Designing a minibinder against a bacterial single-stranded DNA-binding protein

A phenylalanine on a loop, beside a stretch of charged and aromatic strand residues, marks this site on the single-stranded DNA-binding protein from Eubacteriales. The binder is a 68-residue minibinder that meets it with two helices. The structures, and every effect on binding described here, come from a computer model and have not been measured.

Target sequence: MNKVILSGRLVADPETKYFNKDNGEESAVSRYTLAVQRIGKKEEHDSADFVRCVCFGVRASFCEKYLKKGMKMLVSGYLHTGSFKDKDGKTVYTTDVNVDEQEFAETKKKENESNYVPGEDLPFN

Starting binder: SRRRFYWMLYEAWQRRDYLMREVEEALAAALRAGGESPGALEARAAARRRRVEEDFERQMREIFREFN

Co-folded model of the target and the binder:
């Protein structure tokens, strides 16, 4: 069994490439990095894990269109390990989450709404 | 094989990205060191970027030839 479930925020906009010169969704690959909060880490000045995620095909086109830096996502998929050779023939190893499902978990709109709709007894209860 | 095709494309992209990053890091380090003309360093980096791109495009052609 190989399964990953993550909640985190995009570090930057997804990077998407279309490798076929046609309209190309079949050859689309998109990647992004999630910053995932570490549970129980309080004294760490950097308390996040940075996890690379990759999407293929129609899912990749979706990433390009709708995912933006700072968005909070719930992502599930599986780990894929790979490698490639650098210019000197040295093996470089990689680990990525192959995304099966992704879902928005929006939080930033609340900062504007808390300015306009604060309940006196609610904001801190 | 569709899955292998996607992973071959992504692997090629990761390699290109890695090699480009190495070029930029080497250029930045050489500029900070200050021993060579900035123009010469930038020309050398441009040539390296070109070779990385050519290698990537050749890799892409090979992948597409195998699967298309």
């Amino acid at each position: 069994m190989n399964k990953v479930i993550l909640s985190g925020r995009l570090v930057a906009d997804p990077e998407t490439k279309y490798f076929n010169k046609d309209n190309g969704e079949e050859s689309a690959v998109s990647r992004y990095t999630l910053a995932v909060q570490r549970i129980g880490k309080k004294e760490e000045h950097d308390s996040a894990d940075f996890v690379r995620c990759v999407c293929f095909g129609v899912r990749a086109s979706f990433c390009e269109k709708y995912l933006k830096k700072g968005m909070k996502m719930l992502v599930s998929g599986y780990l894929h390990t790979g490698s490639f050779k650098d210019k000197d023939g040295k093996t470089v190893y990689t680990t990525d989450v192959n995304v099966d499902e992704q879902e928005f978990a929006e939080t930033k709109k609340k900062e504007n709404e808390s300015n306009y709709v604060p309940g006196e007894d609610l904001p801190f209860n | 094989s569709r899955r292998r095709f996607y992973w071959m494309l992504y692997e090629a992209w990761q390699r290109r990205d890695y090699l480009m990053r190495e070029v930029e890091e080497a250029l930045a380090a050489a500029l900070r060191a200050g021993g060579e003309s900035p123009g010469a360093l930038e020309a050398r980096a441009a040539a390296r970027r070109r070779r990385v791109e050519e290698d990537f495009e050749r890799q892409m052609r090979e992948i597409f030839r195998e699967f298309n």

Each step edits the parent, meaning the best design so far, and is compared with it. All edits are in the binder.

Step 1. M60, on the binder's second helix, rests against the target's loop phenylalanine, F19. What does M60V do? Prediction: the design comes out ahead and becomes the parent. Valine still touches F19, and the binder's F56 gains contact with target K17. A shorter, less flexible side chain may let the helix settle more closely against the loop.

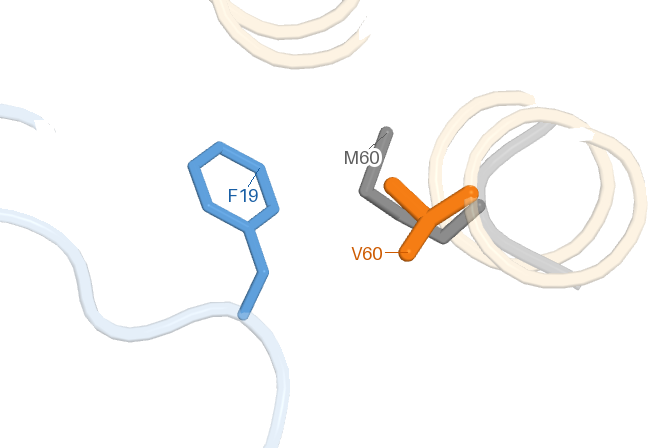
M60V beside target F19, with the old side chain in gray, the new one in orange and target residues in blue. These views use one predicted model apiece and draw its polar contacts as dashes; the discussion ignores those that don't recur across predictions.

Step 2. W13, on the first helix, spreads across target E15, T16, K17, F19, V29 and R31. How does W13Y fare? Prediction: the modelled interaction gets weaker, and the parent stays. Tyrosine reaches only K17 and R31. Binder Y6 also loses its hold on target E26, though binder F64 picks up target K21. A single ring probably cannot cover the surface that tryptophan's fused rings do.

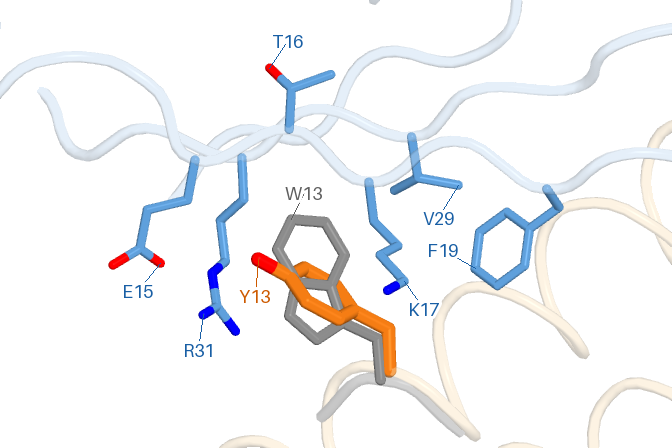
W13Y with target E15, T16, K17, F19, V29 and R31.

Step 3. Starting again from W13 and its broad contact patch, what follows from W13Q? Prediction: the design ranks far lower and is dropped. Glutamine only grazes target K17, F19 and R31. The decline from tryptophan through tyrosine to glutamine suggests that this position needs a large, flat surface to lie against the target's nonpolar groups and long charged side chains.

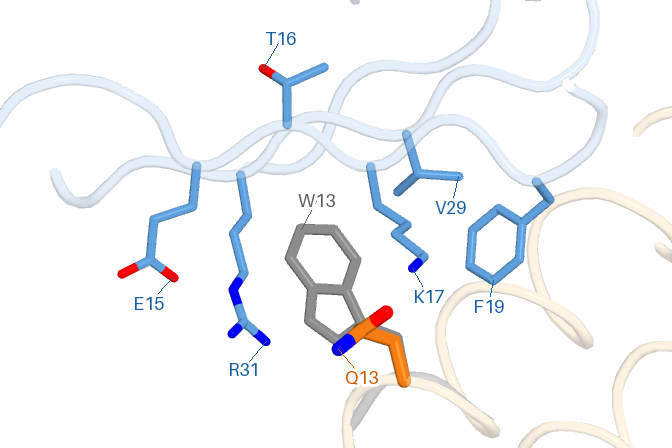
W13Q with target E15, T16, K17, F19, V29 and R31.

Step 4. F64, near the end of the binder's second helix, leans on target F19 and N20. What is the effect of F64N? Prediction: the edit is tolerated, with no clear gain, so F64 stays. Asparagine forms a hydrogen bond to the backbone of F19, which may make up for the lost ring contact in this parent.

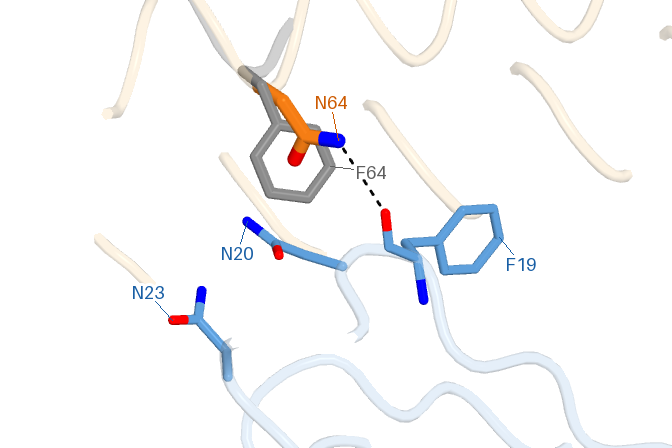
F64N with target F19, N20 and N23.

Step 5. Q14, on the first helix, lies against target F84 and T94. How does Q14N compare? Prediction: the ranking is about the same, and Q14 is kept. Asparagine retains F84, gives up T94 and hydrogen-bonds to target R31 and R52, while binder Y10 also bonds to R52. Extra hydrogen bonds need not add much, since polar groups must shed water to form them.

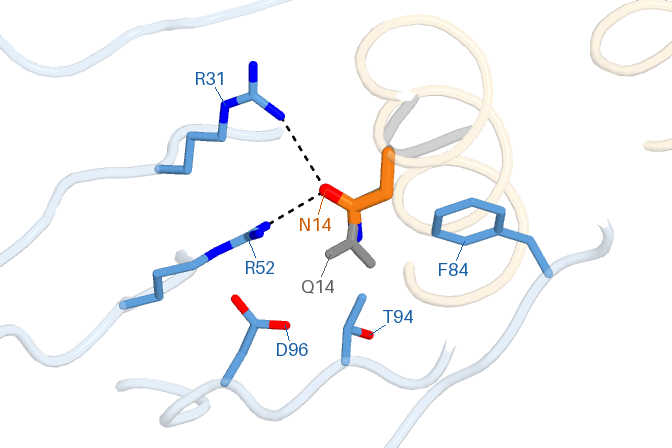
Q14N with target R31, R52, F84, T94 and D96.

Step 6. The binder's E22, on the first helix, sits near target D86, and both are negatively charged. What comes of E22Q? Prediction: binding is essentially unchanged, so the parent stands. Glutamine removes the like-charge pairing but finds no lasting contact. The repulsion was probably mild, perhaps screened by water.

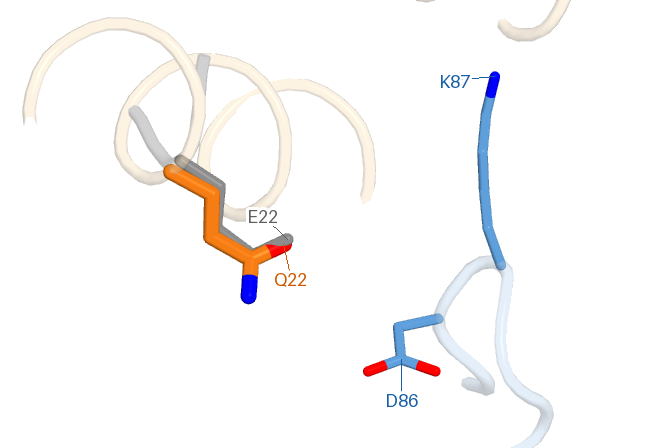
E22Q with target D86 and K87.

Step 7. Binder D17 forms a salt bridge with target R31, and binder V60 touches target F19. What happens with D17E and V60L together? Prediction: the design finishes level with the parent, and neither edit is kept. Both contacts survive. Binder F5 and F64 gain target K21, and binder Y6 trades target E26 for S27, while W13 loses F19. These shifts may cancel, and the separate effects of the edits are unknown.

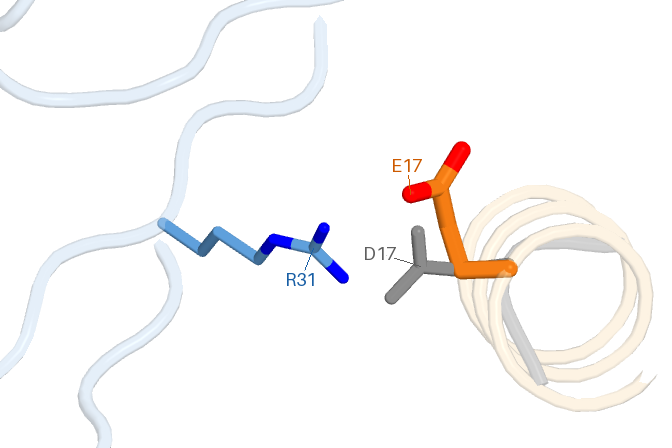
D17E, one of the paired edits, with target R31.

Step 8. On the first helix, Y6 hydrogen-bonds to the backbone of target E26 and lies against target E26, F56 and G57, while L9 touches target F19. How do Y6E and L9I fare together? Prediction: the pair diminishes binding and is discarded. Glutamate bonds to target S27 and keeps target F56, and isoleucine still meets F19. Binder R2 gains a salt bridge to target E25, and binder F5 reaches target K21. However, binder W13, F56 and V60 all lose F19. That loosened grip on the loop may explain the drop, though neither edit can be singled out.

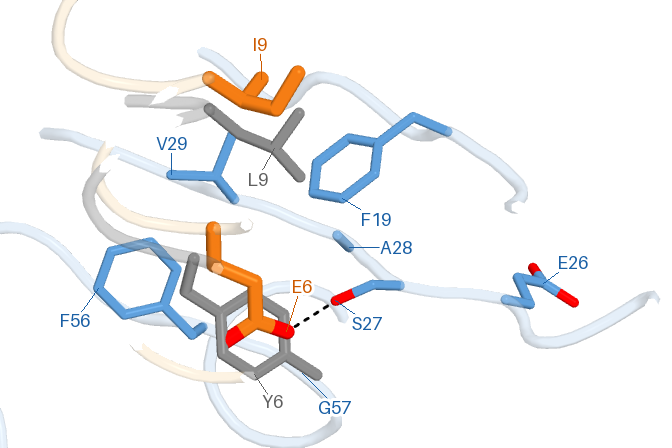
Y6E and L9I with target F19, E26, S27, A28, V29, F56 and G57.

Step 9. On the same helix, Y10 covers target V29, R31, V54 and D96 and hydrogen-bonds to D96. R15 lies on target F84 and bonds to the backbone of target K85. What do Y10L and R15Y do together? Prediction: the design comes out behind, and the parent is retained. Leucine touches only V54, and the new tyrosine keeps F84 without the backbone bond. Binder Y18 loses target V92, and binder L19 loses target D86. New contacts, including binder Q14 to target D96 and Y18 to the backbone of target K87, apparently do not compensate. Either edit, or both, could be responsible.

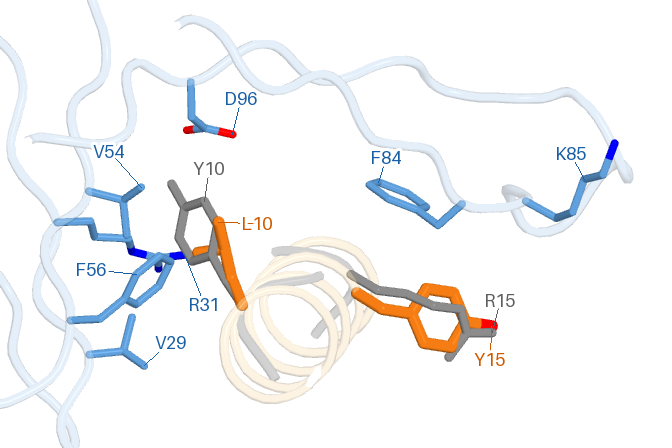
Y10L and R15Y with target V29, R31, V54, F56, F84, K85 and D96.

Step 10. The binder's own F56, on its second helix, contacts target K17 and F19. What is the result of F56A? Prediction: the edit is tolerated without improving the rank, so it is not carried forward. Alanine has no persistent contact with the target, while binder Y10 gains a hydrogen bond to target R52. The ring seems dispensable in this parent, perhaps because other binder residues also surround F19.

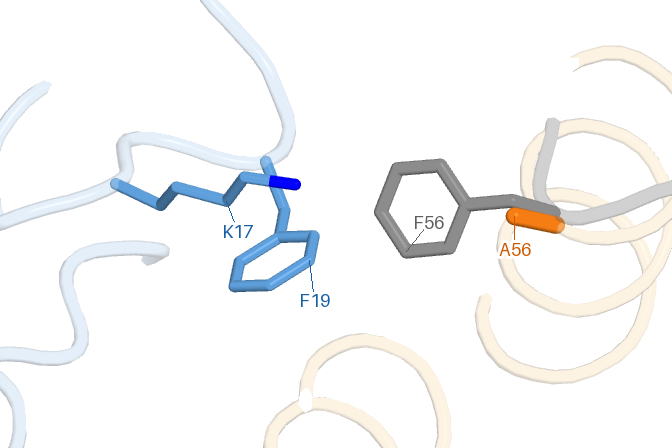
Binder F56A with target K17 and F19.

Step 11. R3, at the start of the first helix, only brushes target Y78 in the parent. How does R3H compare? Prediction: the modelled interaction holds steady, and R3 remains. Histidine lies against Y78 and hydrogen-bonds to it, and binder Y10 again bonds to target R52. Closer contact at this end of the helix appears to add little.

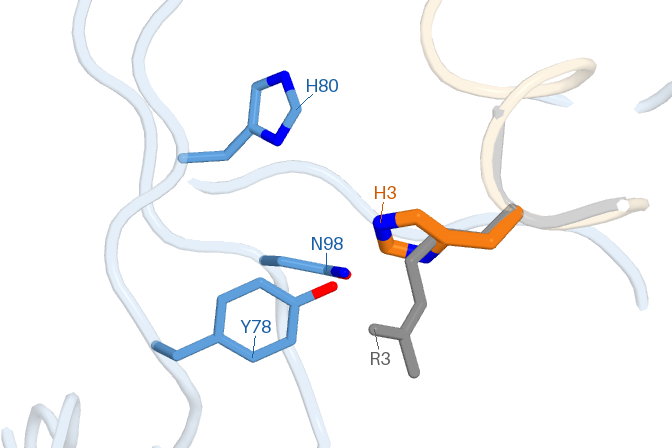
R3H with target Y78, H80 and N98.

Step 12. Binder R15 rests on target F84 and hydrogen-bonds to the backbone of target K85. What does R15Q do? Prediction: the edit boosts binding, and this design becomes the parent. Glutamine preserves both contacts. Binder E22 gains a hydrogen bond to the backbone of target K87, and binder Y10 gains one to target R52, although that bond also appeared in steps with no net gain. Removing a positive charge near target K85 and K87 may help, with the amide still able to bond to the backbone.

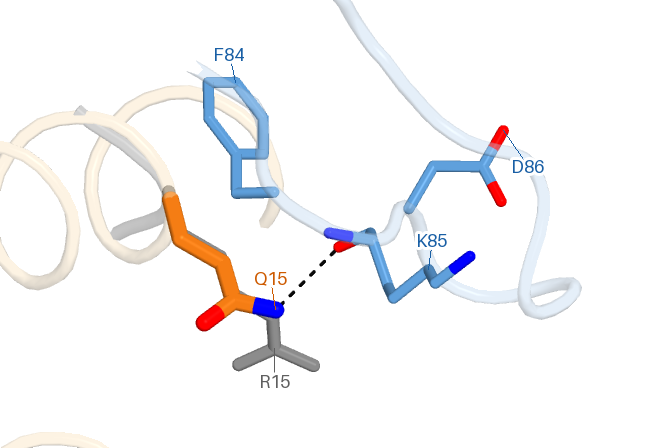
R15Q with target F84, K85 and D86.

Step 13. Binder Y10 now covers target V29, R31, V54 and D96 and hydrogen-bonds to R52 and D96. Its neighbor E11 makes only glancing contact with target H80, G82, S83 and F84. What follows from Y10T and E11I together? Prediction: the design ranks higher and is the new parent. Threonine touches only V54, isoleucine settles against F84, and binder Q14 gains a hydrogen bond to D96. A nonpolar side chain plausibly suits the F84 ring better than a loosely placed carboxylate, but neither edit was tried alone. Step 9 also shrank position 10 and gained the Q14 bond, yet came out behind, so those features alone do not explain the gain.

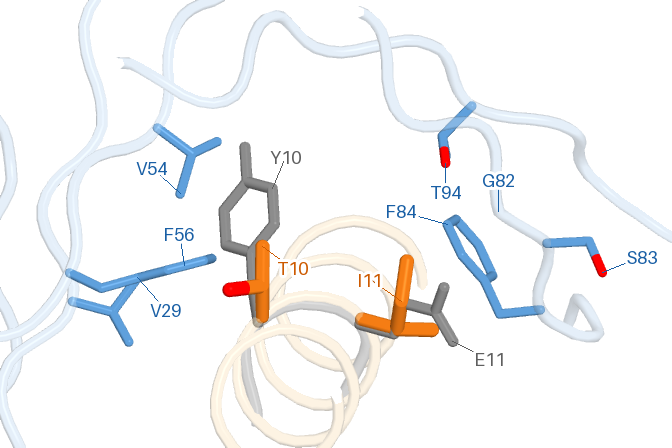
Y10T and E11I with target V29, V54, F56, G82, S83, F84 and T94.

Step 14. Binder F64 still leans on target F19 and N20. What does F64N do in this parent? Prediction: the edit is strongly damaging and is rejected. Asparagine hardly reaches N20, and the backbone hydrogen bond seen in step 4 is absent, so nothing seems to replace the ring. The contacts do not show why that bond fails to form here. An edit tolerated in one parent can be costly in another.

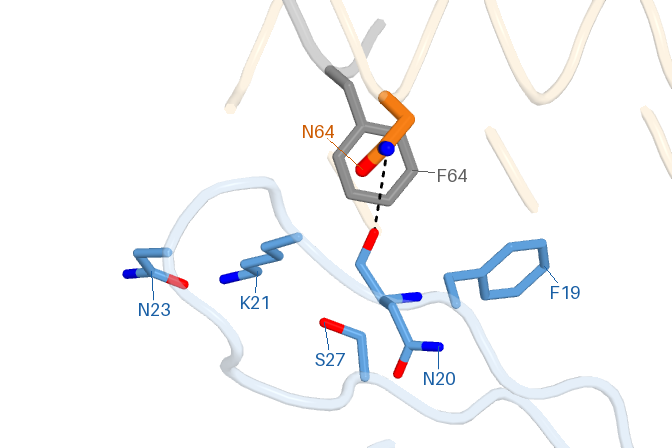
F64N with target F19, N20, K21, N23 and S27.

Step 15. Y18, on the binder's first helix, lies across target F84, D86 and V92. How does Y18V fare? Prediction: the design falls far behind, and Y18 is retained. The model cannot place this variant with confidence, so its contacts are unknown. Valine is probably too short to span this patch, and its branching near the backbone is also less suited to a helix.

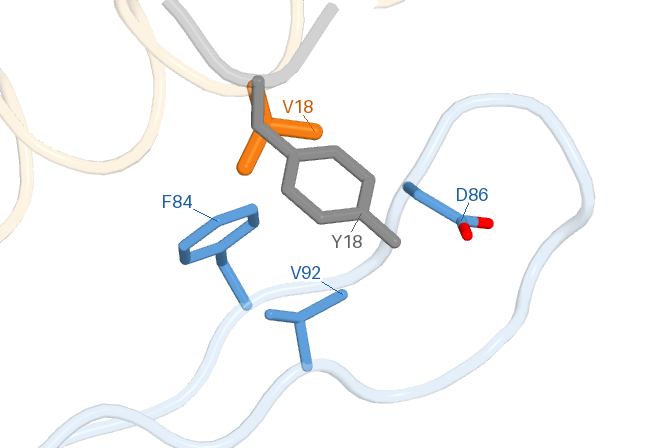
Y18V with target F84, D86 and V92.

Step 16. Binder F56 continues to touch target K17 and F19. What is the effect of F56E? Prediction: the modelled interaction gets weaker, and the parent stays. Glutamate forms a salt bridge with K17 but loses F19. Binder R16 now sits near the like-charged K17, and binder Q14 picks up target T94. Since alanine was tolerated in step 10, a charge beside the nonpolar F19 may be the problem more than the missing ring, although the two edits had different parents.

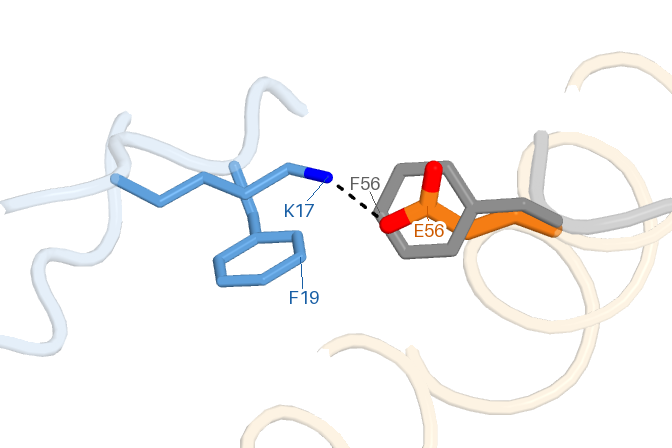
Binder F56E with target K17 and F19.

The best design is the one from step 13, carrying M60V, R15Q, Y10T and E11I. It ranks far higher than the starting binder in the prediction, and its interface is modelled with confidence.

Final binder: SRRRFYWMLTIAWQQRDYLMREVEEALAAALRAGGESPGALEARAAARRRRVEEDFERQVREIFREFN

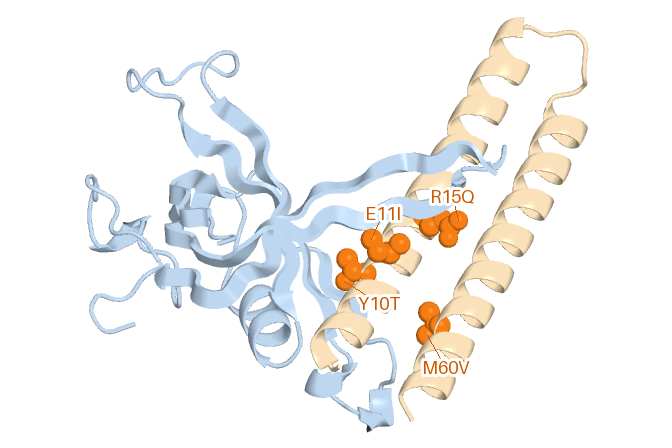
The final complex, with the target in pale blue, the binder in pale orange and side chains that differ from the start as orange spheres.

For this target, the predictions favor large aromatic side chains at three binder positions: tryptophan at 13 across the patch from target E15 to R31, tyrosine at 18 over target F84, D86 and V92, and, in the final design, phenylalanine at 64 against target F19 and N20. They also favor nonpolar contact around target F19, with a compact valine at binder position 60. Beside target F84 and K85, neutral glutamine at 15 ranks above arginine, and isoleucine at 11 with threonine at 10 is favored as a pair.

Binder W7, which lies on target V54, F56, H80, D96 and N98, was never varied, and the salt bridge from binder position 17 to target R31 was never removed, so their contributions are untested. Binder positions 3, 14 and 22 accepted the polar replacements tried, with no predicted gain. The predictions argue against smaller side chains at 13 or 18, asparagine at 64 in the final design, glutamate at 56, and the pairs Y6E with L9I and Y10L with R15Y. A new hydrogen bond or salt bridge is seldom favored when it costs packing against the target.